# Changing a minibinder against a bacterial ArsR family regulator

The target was a bacterial DNA-binding transcriptional regulator of the ArsR family.

Target sequence: MDKQDTLAALAALSQETRLDIFRLLVEAGPEGRAVGRIGEALDLPSATLSFHLKELKHAGLVTVRRESRSLIYSASFSTMTGLIDYLTRNCCAGDPAACGIAPPTAAARKETA

Starting binder: GKKEAKEFIEYLLKLAEKLREEDEEHLVGLYEEFPKELEKLYEENPDMPLEELIEEQVREAGMDEEVLEFYKKELKEMKKELN

Structure prediction before any mutation:
Amino acid sequence: MDKQDTLAALAALSQETRLDIFRLLVEAGPEGRAVGRIGEALDLPSATLSFHLKELKHAGLVTVRRESRSLIYSASFSTMTGLIDYLTRNCCAGDPAACGIAPPTAAARKETA
Amino acid sequence: GKKEAKEFIEYLLKLAEKLREEDEEHLVGLYEEFPKELEKLYEENPDMPLEELIEEQVREAGMDEEVLEFYKKELKEMKKELN
């Protein structure tokens, strides 16, 4: 990811509803969640959910696929890891050990459970 | 006005139809369901200015401020295309 992609992703995540949706999808893993289940879980009106999913998709943070009559949303784990990597690469004046950080090999270093 | 409300409702519904044709069905809730509810509110309040009608519908539906600004932006885009 470059700086502009990073800015777009951060802008999309800097909104309470979009952050809640993204977190739900991250927790769901690669399987994702049907749009109806997302709305139920977060108690969101249909238009609100559609709007925020559109913003997340435009920022590259989610993907959508059709399974039969259902639309399934998933977090983009490549975008998520790319964002984390951009924020942490070349940290600590090129010495991650000085900050107690593992060598820069995967963006998931910032991931928590 | 009354003419503006009908034009905006039709504008959003045309976008919904186009989204179905382009297999962007995940966005139809934004462009199809809202105009249908807006139409009902317009019929109950035919003298209400369109921007107030949009604000009232957003409030009644419990939508957030970003969604309100989205519809206001779409209204401005419609007026530019019709101009």
């Amino acid at each position: 990811m470059d700086k502009q992609d990073t800015l777009a992703a951060l802008a999309a995540l800097s909104q309470e509803t979009r952050l809640d949706i993204f977190r739900l999808l991250v927790e769901a893993g690669p399987e994702g969640r049907a749009v109806g289940r997302i709305g139920e879980a977060l108690d969101l009106p249909s238009a609100t959910l559609s709007f925020h999913l559109k913003e997340l998709k435009h920022a590259g943070l989610v993907t959508v696929r059709r399974e039969s009559r259902s639309l399934i949303y998933s977090a983009s784990f490549s975008t998520m890891t790319g964002l984390i990597d951009y924020l942490t690469r070349n940290c600590c004046a090129g010495d991650p050990a000085a900050c107690g950080i593992a060598p820069p090999t995967a963006a998931a270093r910032k991931e928590t459970a | 006005g009354k003419k503006e409300a009908k034009e905006f409702i039709e504008y959003l519904l045309k976008l919904a139809e186009k989204l179905r044709e382009e297999d962007e069905e995940h966005l139809v809730g934004l462009y199809e369901e809202f105009p249908k509810e807006l139409e009902k509110l317009y019929e109950e309040n035919p003298d209400m200015p369109l921007e107030e009608l949009i604000e009232e519908q957003v409030r009644e539906a419990g939508m957030d401020e970003e969604v309100l600004e989205f519809y206001k932006k779409e209204l401005k885009e419609m007026k530019k295309e019709l101009n």

Nothing was measured in a laboratory: every structure and every outcome was a computer prediction.

## Glutamate in place of both Leu30 and Asp64

These changes, in the binder's helix 2 and a loop respectively, decreased predicted affinity. Leu30 had rested against the target's Ala47, Ser50, Phe51 and Lys54, while Asp64 had hydrogen-bonded to target His52. The candidate could not be placed reliably. A charge beside Phe51 was plausibly unfavorable, but lengthening the loop's side chain may also have mattered. The starting design remained the incumbent, the best so far.

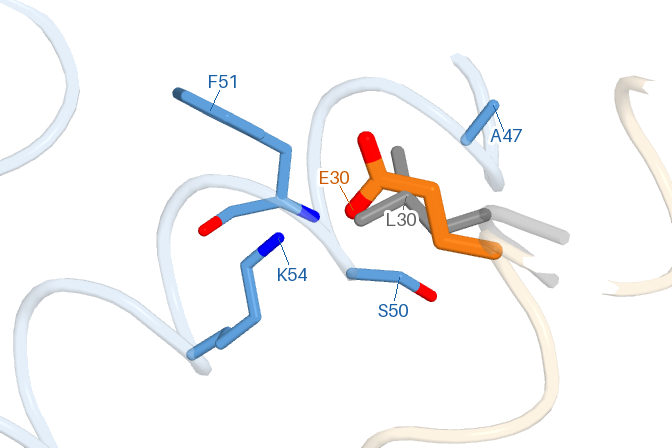
Glutamate (new, orange) in place of binder Leu30 (old, gray), with target Ala47, Ser50, Phe51 and Lys54 in blue. Dashes in these pictures mark polar contacts in a single prediction; the discussion ignores those that don't recur across predictions.

## Arginine in place of Gly29, glutamine in place of Glu66

Predicted affinity was essentially unchanged by this pair, and the incumbent stayed. In helix 2, Arg29 only grazed the target, as glycine had. In helix 4, Gln66 still lay against target Phe51 and replaced a salt bridge to target Arg18 with a hydrogen bond, suggesting that a neutral polar partner could serve. Some packing on target Ala47 and Tyr73 was lost elsewhere.

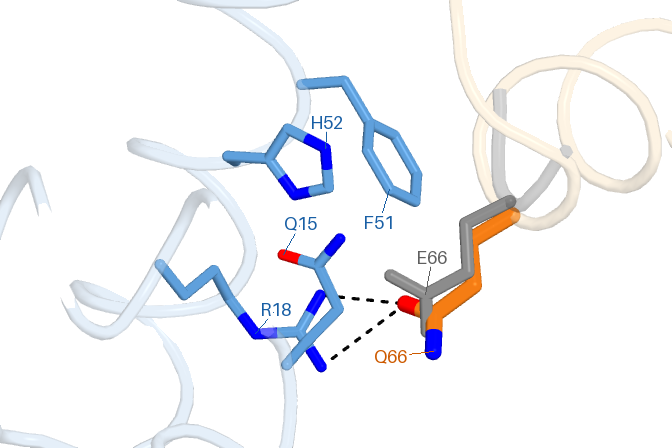
Glutamine in place of binder Glu66, with target Gln15, Arg18, Phe51 and His52.

## Serine in place of Leu30, asparagine in place of Val67

With these changes in helices 2 and 4, the candidate was expected to be a weaker binder and was dropped. Both original side chains had touched target Phe51. No dependable arrangement emerged, but small polar groups probably covered that aromatic ring less well.

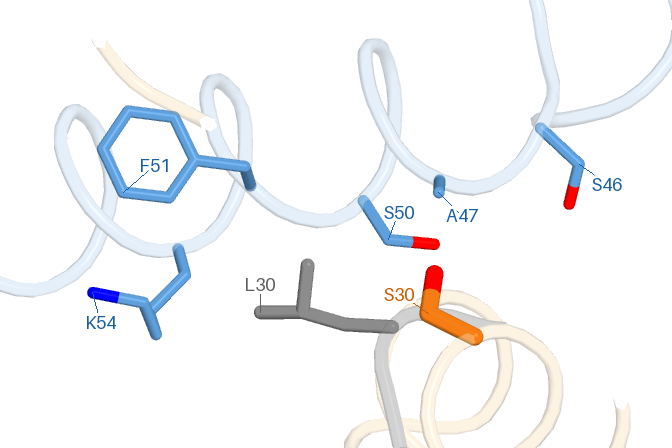
Serine in place of binder Leu30, overlaid on the earlier design's pose, with target Ala47, Ser50, Phe51 and Lys54.

## Glycine in place of Asp23, proline in place of Gly29

Predicted affinity increased, and both changes entered the incumbent. Loop residue 23 gave up its salt bridge to target Arg66, while Pro29 in helix 2 settled against target Ser46, which glycine had only brushed. Binder His26 gained a backbone hydrogen bond to target Ser50, although some packing on target Ala47 and Tyr73 disappeared. Proline's compact ring may have improved the fit, or glycine may have relaxed the loop.

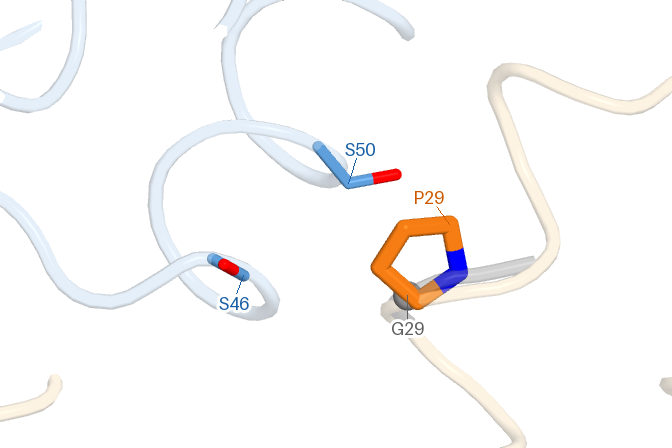
Proline in place of binder Gly29, with target Ser46 and Ser50.

## Phenylalanine in place of Leu27, aspartate in place of Glu33

This helix 2 pair lowered predicted affinity and was not kept. Leu27 had leaned on target Lys54, whereas Glu33 had scarcely reached target Ser46 and Ala47. The aromatic ring may have been too bulky, but the new complex was too uncertain to show it.

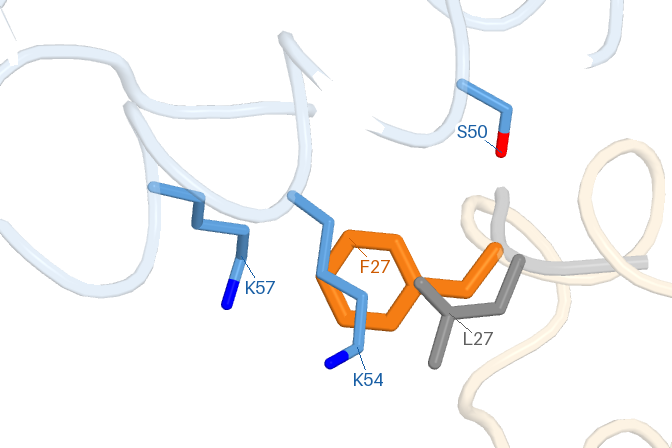
Phenylalanine in place of binder Leu27, with target Ser50, Lys54 and Lys57.

## Isoleucine in place of Leu30, threonine in place of Glu66

A much weaker binder was expected from these changes, so the incumbent stood. Leu30 had contacted target Phe51 and Lys54, and Glu66 target Arg18 and Phe51. New contacts could not be assigned. Both replacements branch near the backbone, which may have strained the helices, and threonine also lacked glutamate's reach and charge.

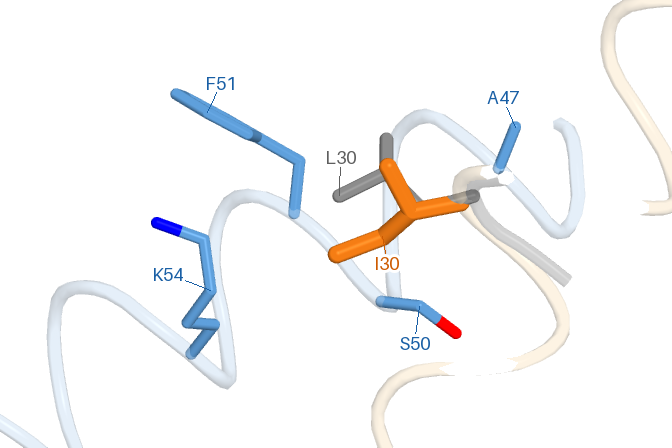
Isoleucine in place of binder Leu30, with target Ala47, Ser50, Phe51 and Lys54.

## Histidine in place of Asp64, glutamine in place of Glu66

Predicted affinity fell sharply, and the candidate was discarded. It removed the acidic partners of target His52 and Arg18 and had no trustworthy placement. Because Gln66 had been tolerated earlier, suspicion fell on the larger histidine in the loop, although that comparison involved a different background.

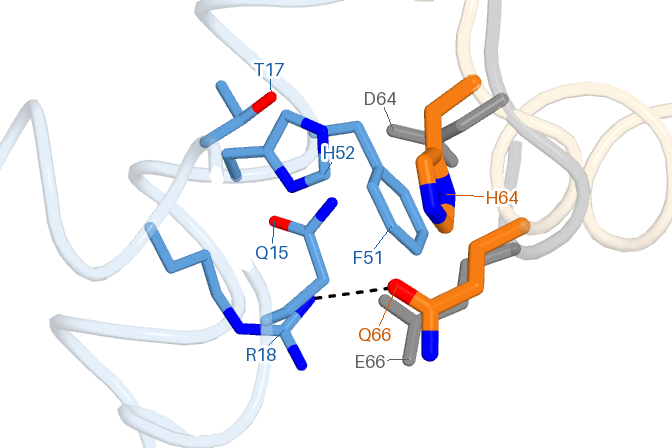
Histidine and glutamine in place of binder Asp64 and Glu66, with target Arg18, Phe51 and His52.

## Glutamate in place of His26, alanine in place of Glu37

With these helix 2 changes, the candidate was expected to be a stronger binder and became the incumbent. Glu26 preserved the backbone hydrogen bond to target Ser50 and added a salt bridge to target Lys57. That charge pairing offered a likely explanation. Position 37 made no lasting target contact before or after, but alanine could have helped by stabilizing the helix.

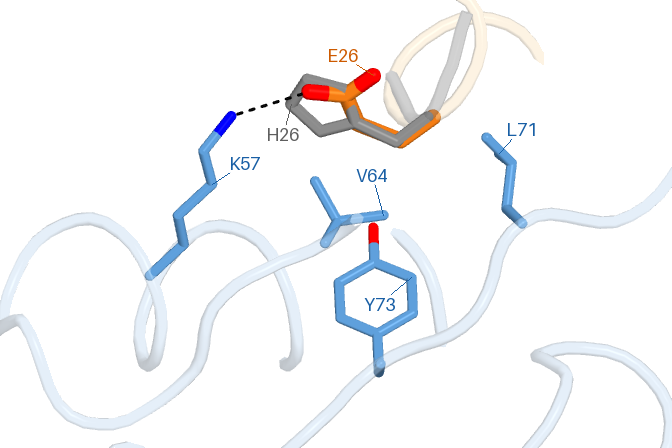
Glutamate in place of binder His26, with target Lys57, Val64, Leu71 and Tyr73.

## Phenylalanine in place of Leu30, aspartate in place of Glu33

These changes greatly decreased predicted affinity and were set aside. In the incumbent, Leu30 met target Phe51, and Glu33 skimmed target Ser46 and Ala47. The candidate's binding geometry was unresolved, so crowding by a rigid ring at position 30 remained only a possibility.

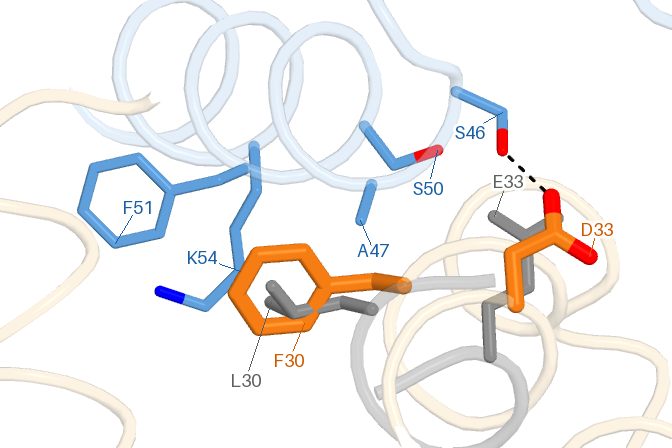
Phenylalanine and aspartate in place of binder Leu30 and Glu33, with target Ser46, Ala47, Phe51 and Lys54.

## Methionine in place of Phe70, histidine in place of Tyr71

Changing these helix 4 neighbors was expected to give a far weaker binder, and neither change was kept. Phe70 had lain against target Phe51, while Tyr71 had only a glancing contact with target Ala47. No reliable complex was obtained. Lost ring-to-ring packing could have been responsible, as could a disturbance of the binder's own fold.

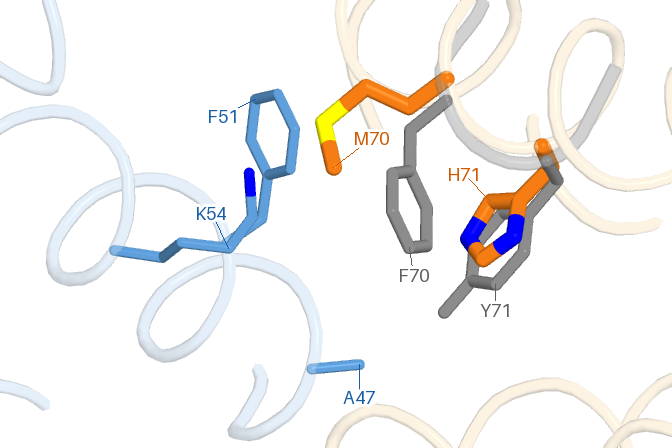
Methionine and histidine in place of binder Phe70 and Tyr71, overlaid on the earlier design's pose, with target Ala47, Phe51 and Lys54.

## Aspartate in place of Glu66, glutamate in place of Phe70

Predicted affinity dropped steeply, leaving the incumbent in place. Both original residues had touched target Phe51, and Glu66 had also paired with target Arg18. The new contacts were uncertain, but aspartate may have been too short, and a carboxylate was probably a poor substitute for a hydrophobic ring.

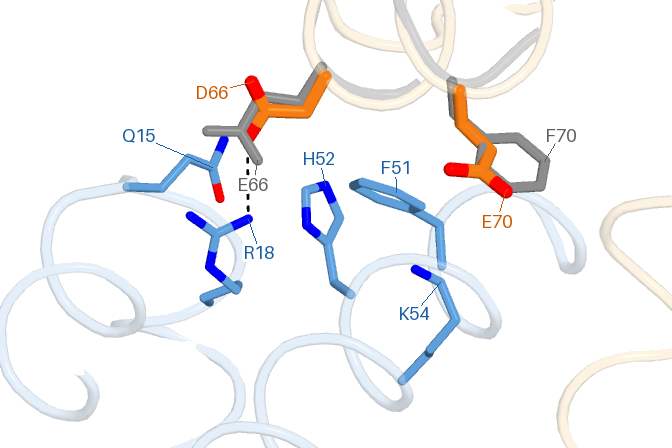
Aspartate and glutamate in place of binder Glu66 and Phe70, with target Arg18, Phe51 and Lys54.

## Tryptophan in place of Pro29, methionine in place of Ala61

This candidate, altered in helices 2 and 3, was expected to bind much more weakly and was rejected. Pro29 had fitted against target Ser46, and Ala61 had just reached target Pro45. Either larger side chain might have obstructed the approach, though no credible placement was available to check.

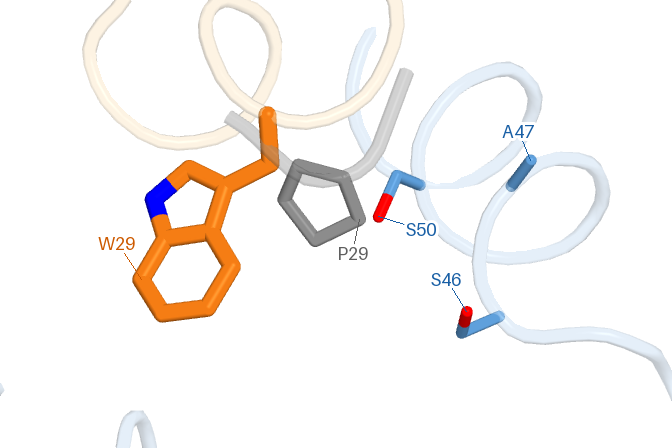
Tryptophan in place of binder Pro29, with target Ser46, Ala47 and Ser50.

## Tryptophan in place of Pro29, serine in place of Glu33

A large decrease in predicted affinity ruled out this pair. Pro29 had rested on target Ser46, with Glu33 loosely alongside, and the new arrangement was again uncertain. Two losses sharing Trp29 suggested that its bulk was unwelcome, although it was never tried alone.

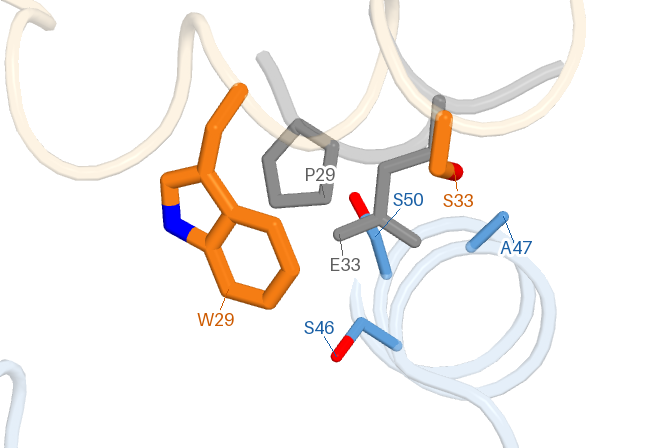
Tryptophan and serine in place of binder Pro29 and Glu33, overlaid on the earlier design's pose, with target Ser46, Ala47 and Ser50.

## Aspartate in place of Glu33, alanine in place of Leu50

A large increase in predicted affinity made this candidate the incumbent. Asp33 hydrogen-bonded to target Ser46, which the previous incumbent's glutamate had hardly touched. Binder position 50, in helix 3, had no persistent target contact in either form. The shorter acid may have aligned better with the serine, but alanine may also have adjusted the fold. Asp33 had appeared in two earlier losses, which now pointed more toward the accompanying phenylalanines, unless it needed Ala50 to help.

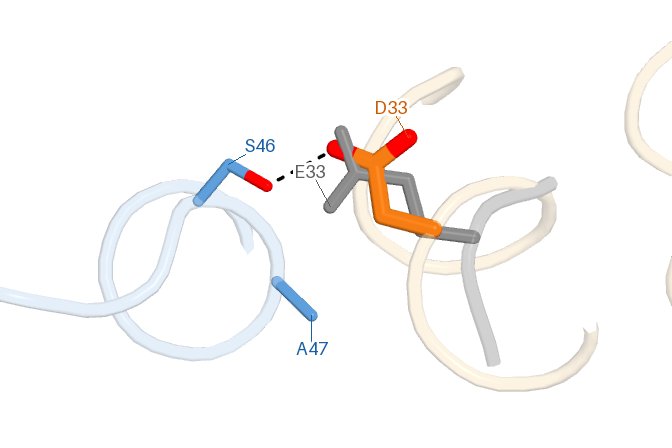
Aspartate in place of binder Glu33, with target Ser46 and Ala47.

## Glutamate in place of Asp33, leucine in place of Glu66

The result was expected to be a far weaker binder and was not retained. Glu33 kept the hydrogen bond to target Ser46. Leu66 lay against target Gln15, Phe51 and His52, but the salt bridge to Arg18 was gone. Added packing apparently could not replace that polar pairing, though the reversal at position 33 may have contributed.

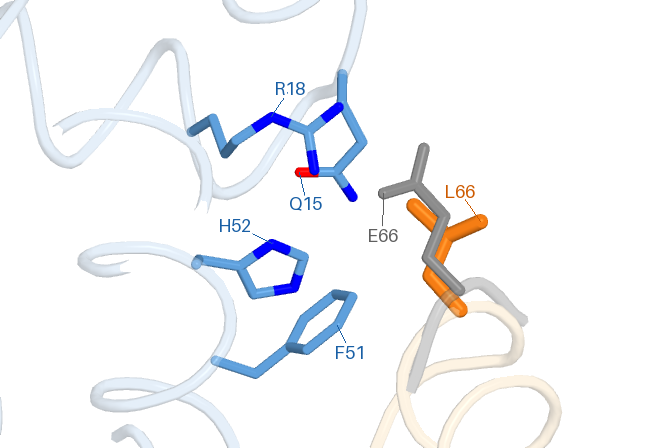
Leucine in place of binder Glu66, with target Gln15, Arg18, Phe51 and His52.

## Aspartate in place of Glu25, lysine in place of Glu66

Predicted affinity decreased, and the incumbent held. In helix 2, Asp25 maintained the salt bridge to target Arg66 but packed against that arginine instead of target Leu71. Lys66 still touched target Phe51 but could not pair with the positively charged Arg18. The charge reversal was a plausible cause, though it was not isolated.

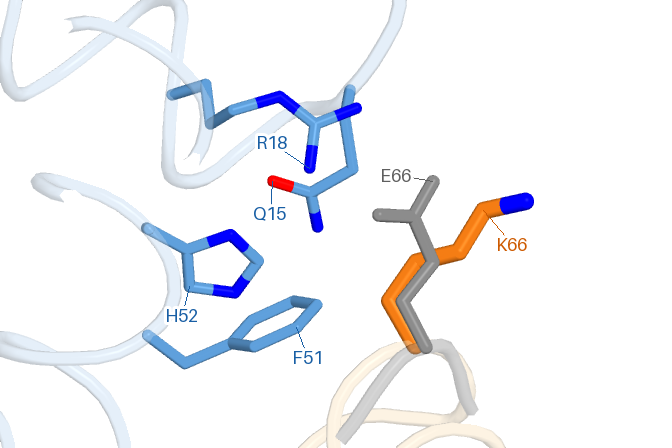
Lysine in place of binder Glu66, with target Gln15, Arg18, Phe51 and His52.

## Methionine in place of Leu30, leucine in place of Gln57

These changes left predicted affinity about level and were not adopted. Met30 preserved leucine's contacts with target Phe51 and Lys54 and, along with binder Pro29, gained packing against target Ser50. Binder position 57, in helix 3, had no stable target contact either way. A flexible hydrophobic chain thus seemed acceptable at position 30.

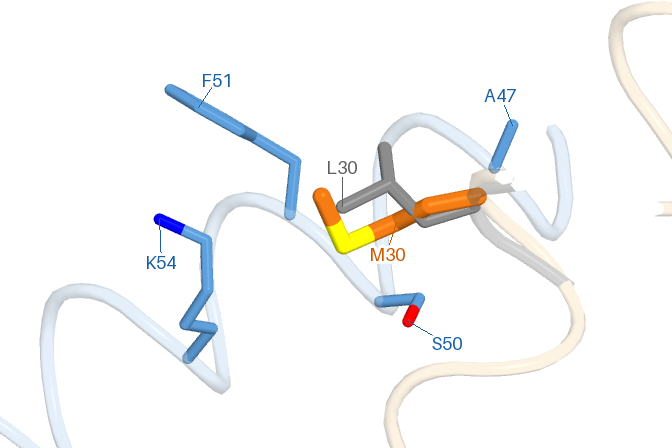
Methionine in place of binder Leu30, with target Ala47, Ser50, Phe51 and Lys54.

## Serine in place of both Leu27 and Phe70

The two serines greatly reduced predicted affinity and were discarded. Ser27 merely brushed target Lys54, where leucine had packed. Ser70 still met target Phe51, but offered far less nonpolar surface than a ring. Binder Glu25 and Leu30 also lost their packing on target Leu71 and Lys54 respectively, suggesting a generally looser fit.

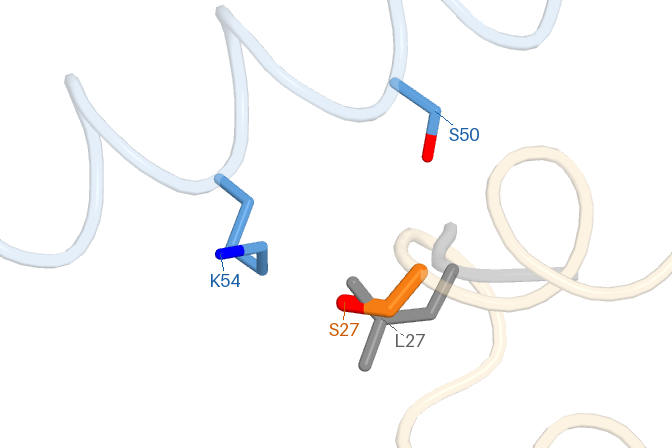
Serine in place of binder Leu27, with target Ser50 and Lys54.

## Isoleucine in place of Val67, glutamine in place of Phe70

This helix 4 pair was expected to yield a much weaker binder, so the incumbent remained. Ile67 still contacted target Thr48 and Phe51, and Gln70 still reached Phe51. Binder Asp64 gained a hydrogen bond to target Gln15, while binder Leu30 lost its packing on Lys54. These contacts did not explain so large a decline; the missing aromatic ring was one possible cause.

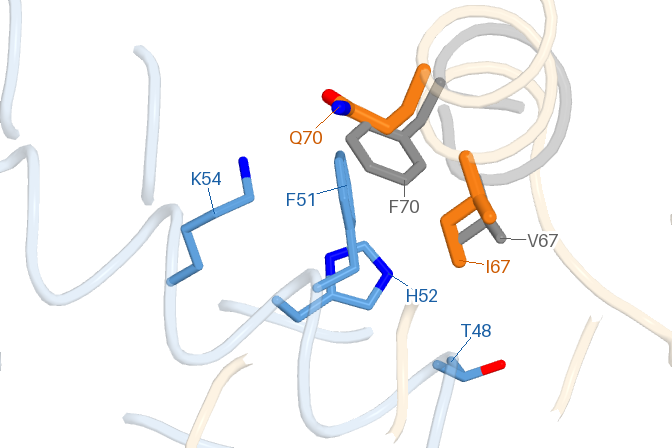
Isoleucine and glutamine in place of binder Val67 and Phe70, with target Thr48, Phe51, His52 and Lys54.

## The changes carried forward

The best design had glycine in place of Asp23, glutamate in place of His26, proline in place of Gly29, aspartate in place of Glu33, and alanine in place of both Glu37 and Leu50. Its interface was confidently modelled, and it was expected to be a far stronger binder than the start.

Final binder: GKKEAKEFIEYLLKLAEKLREEGEEELVPLYEDFPKALEKLYEENPDMPAEELIEEQVREAGMDEEVLEFYKKELKEMKKELN

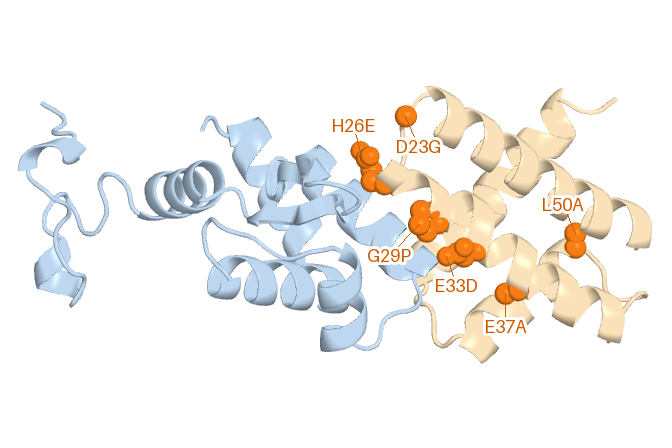
The final complex, with the target pale blue, the binder pale orange and side chains differing from the start as orange spheres.

## What the predictions favored

The predictions favored hydrophobic cover for target Phe51, supplied by binder Leu30, Val67 and Phe70, with binder Leu27 against target Lys54. Methionine appeared tolerable at position 30, whereas every candidate lacking Phe70 was expected to bind much more weakly.

Around this patch, they favored acidic binder residues: Glu25 for target Arg66, Glu26 for Lys57, Asp33 for Ser46, Asp64 for His52 and Glu66 for Arg18, where glutamine also seemed to serve. A compact proline at binder position 29 suited target Ser46.

Because changes came in pairs, individual preferences remained inferences. With that limit, the predictions argued against polar or aromatic replacements for binder Leu27 and Leu30, tryptophan at 29, larger residues at 64, and short, nonpolar or positively charged side chains at 66.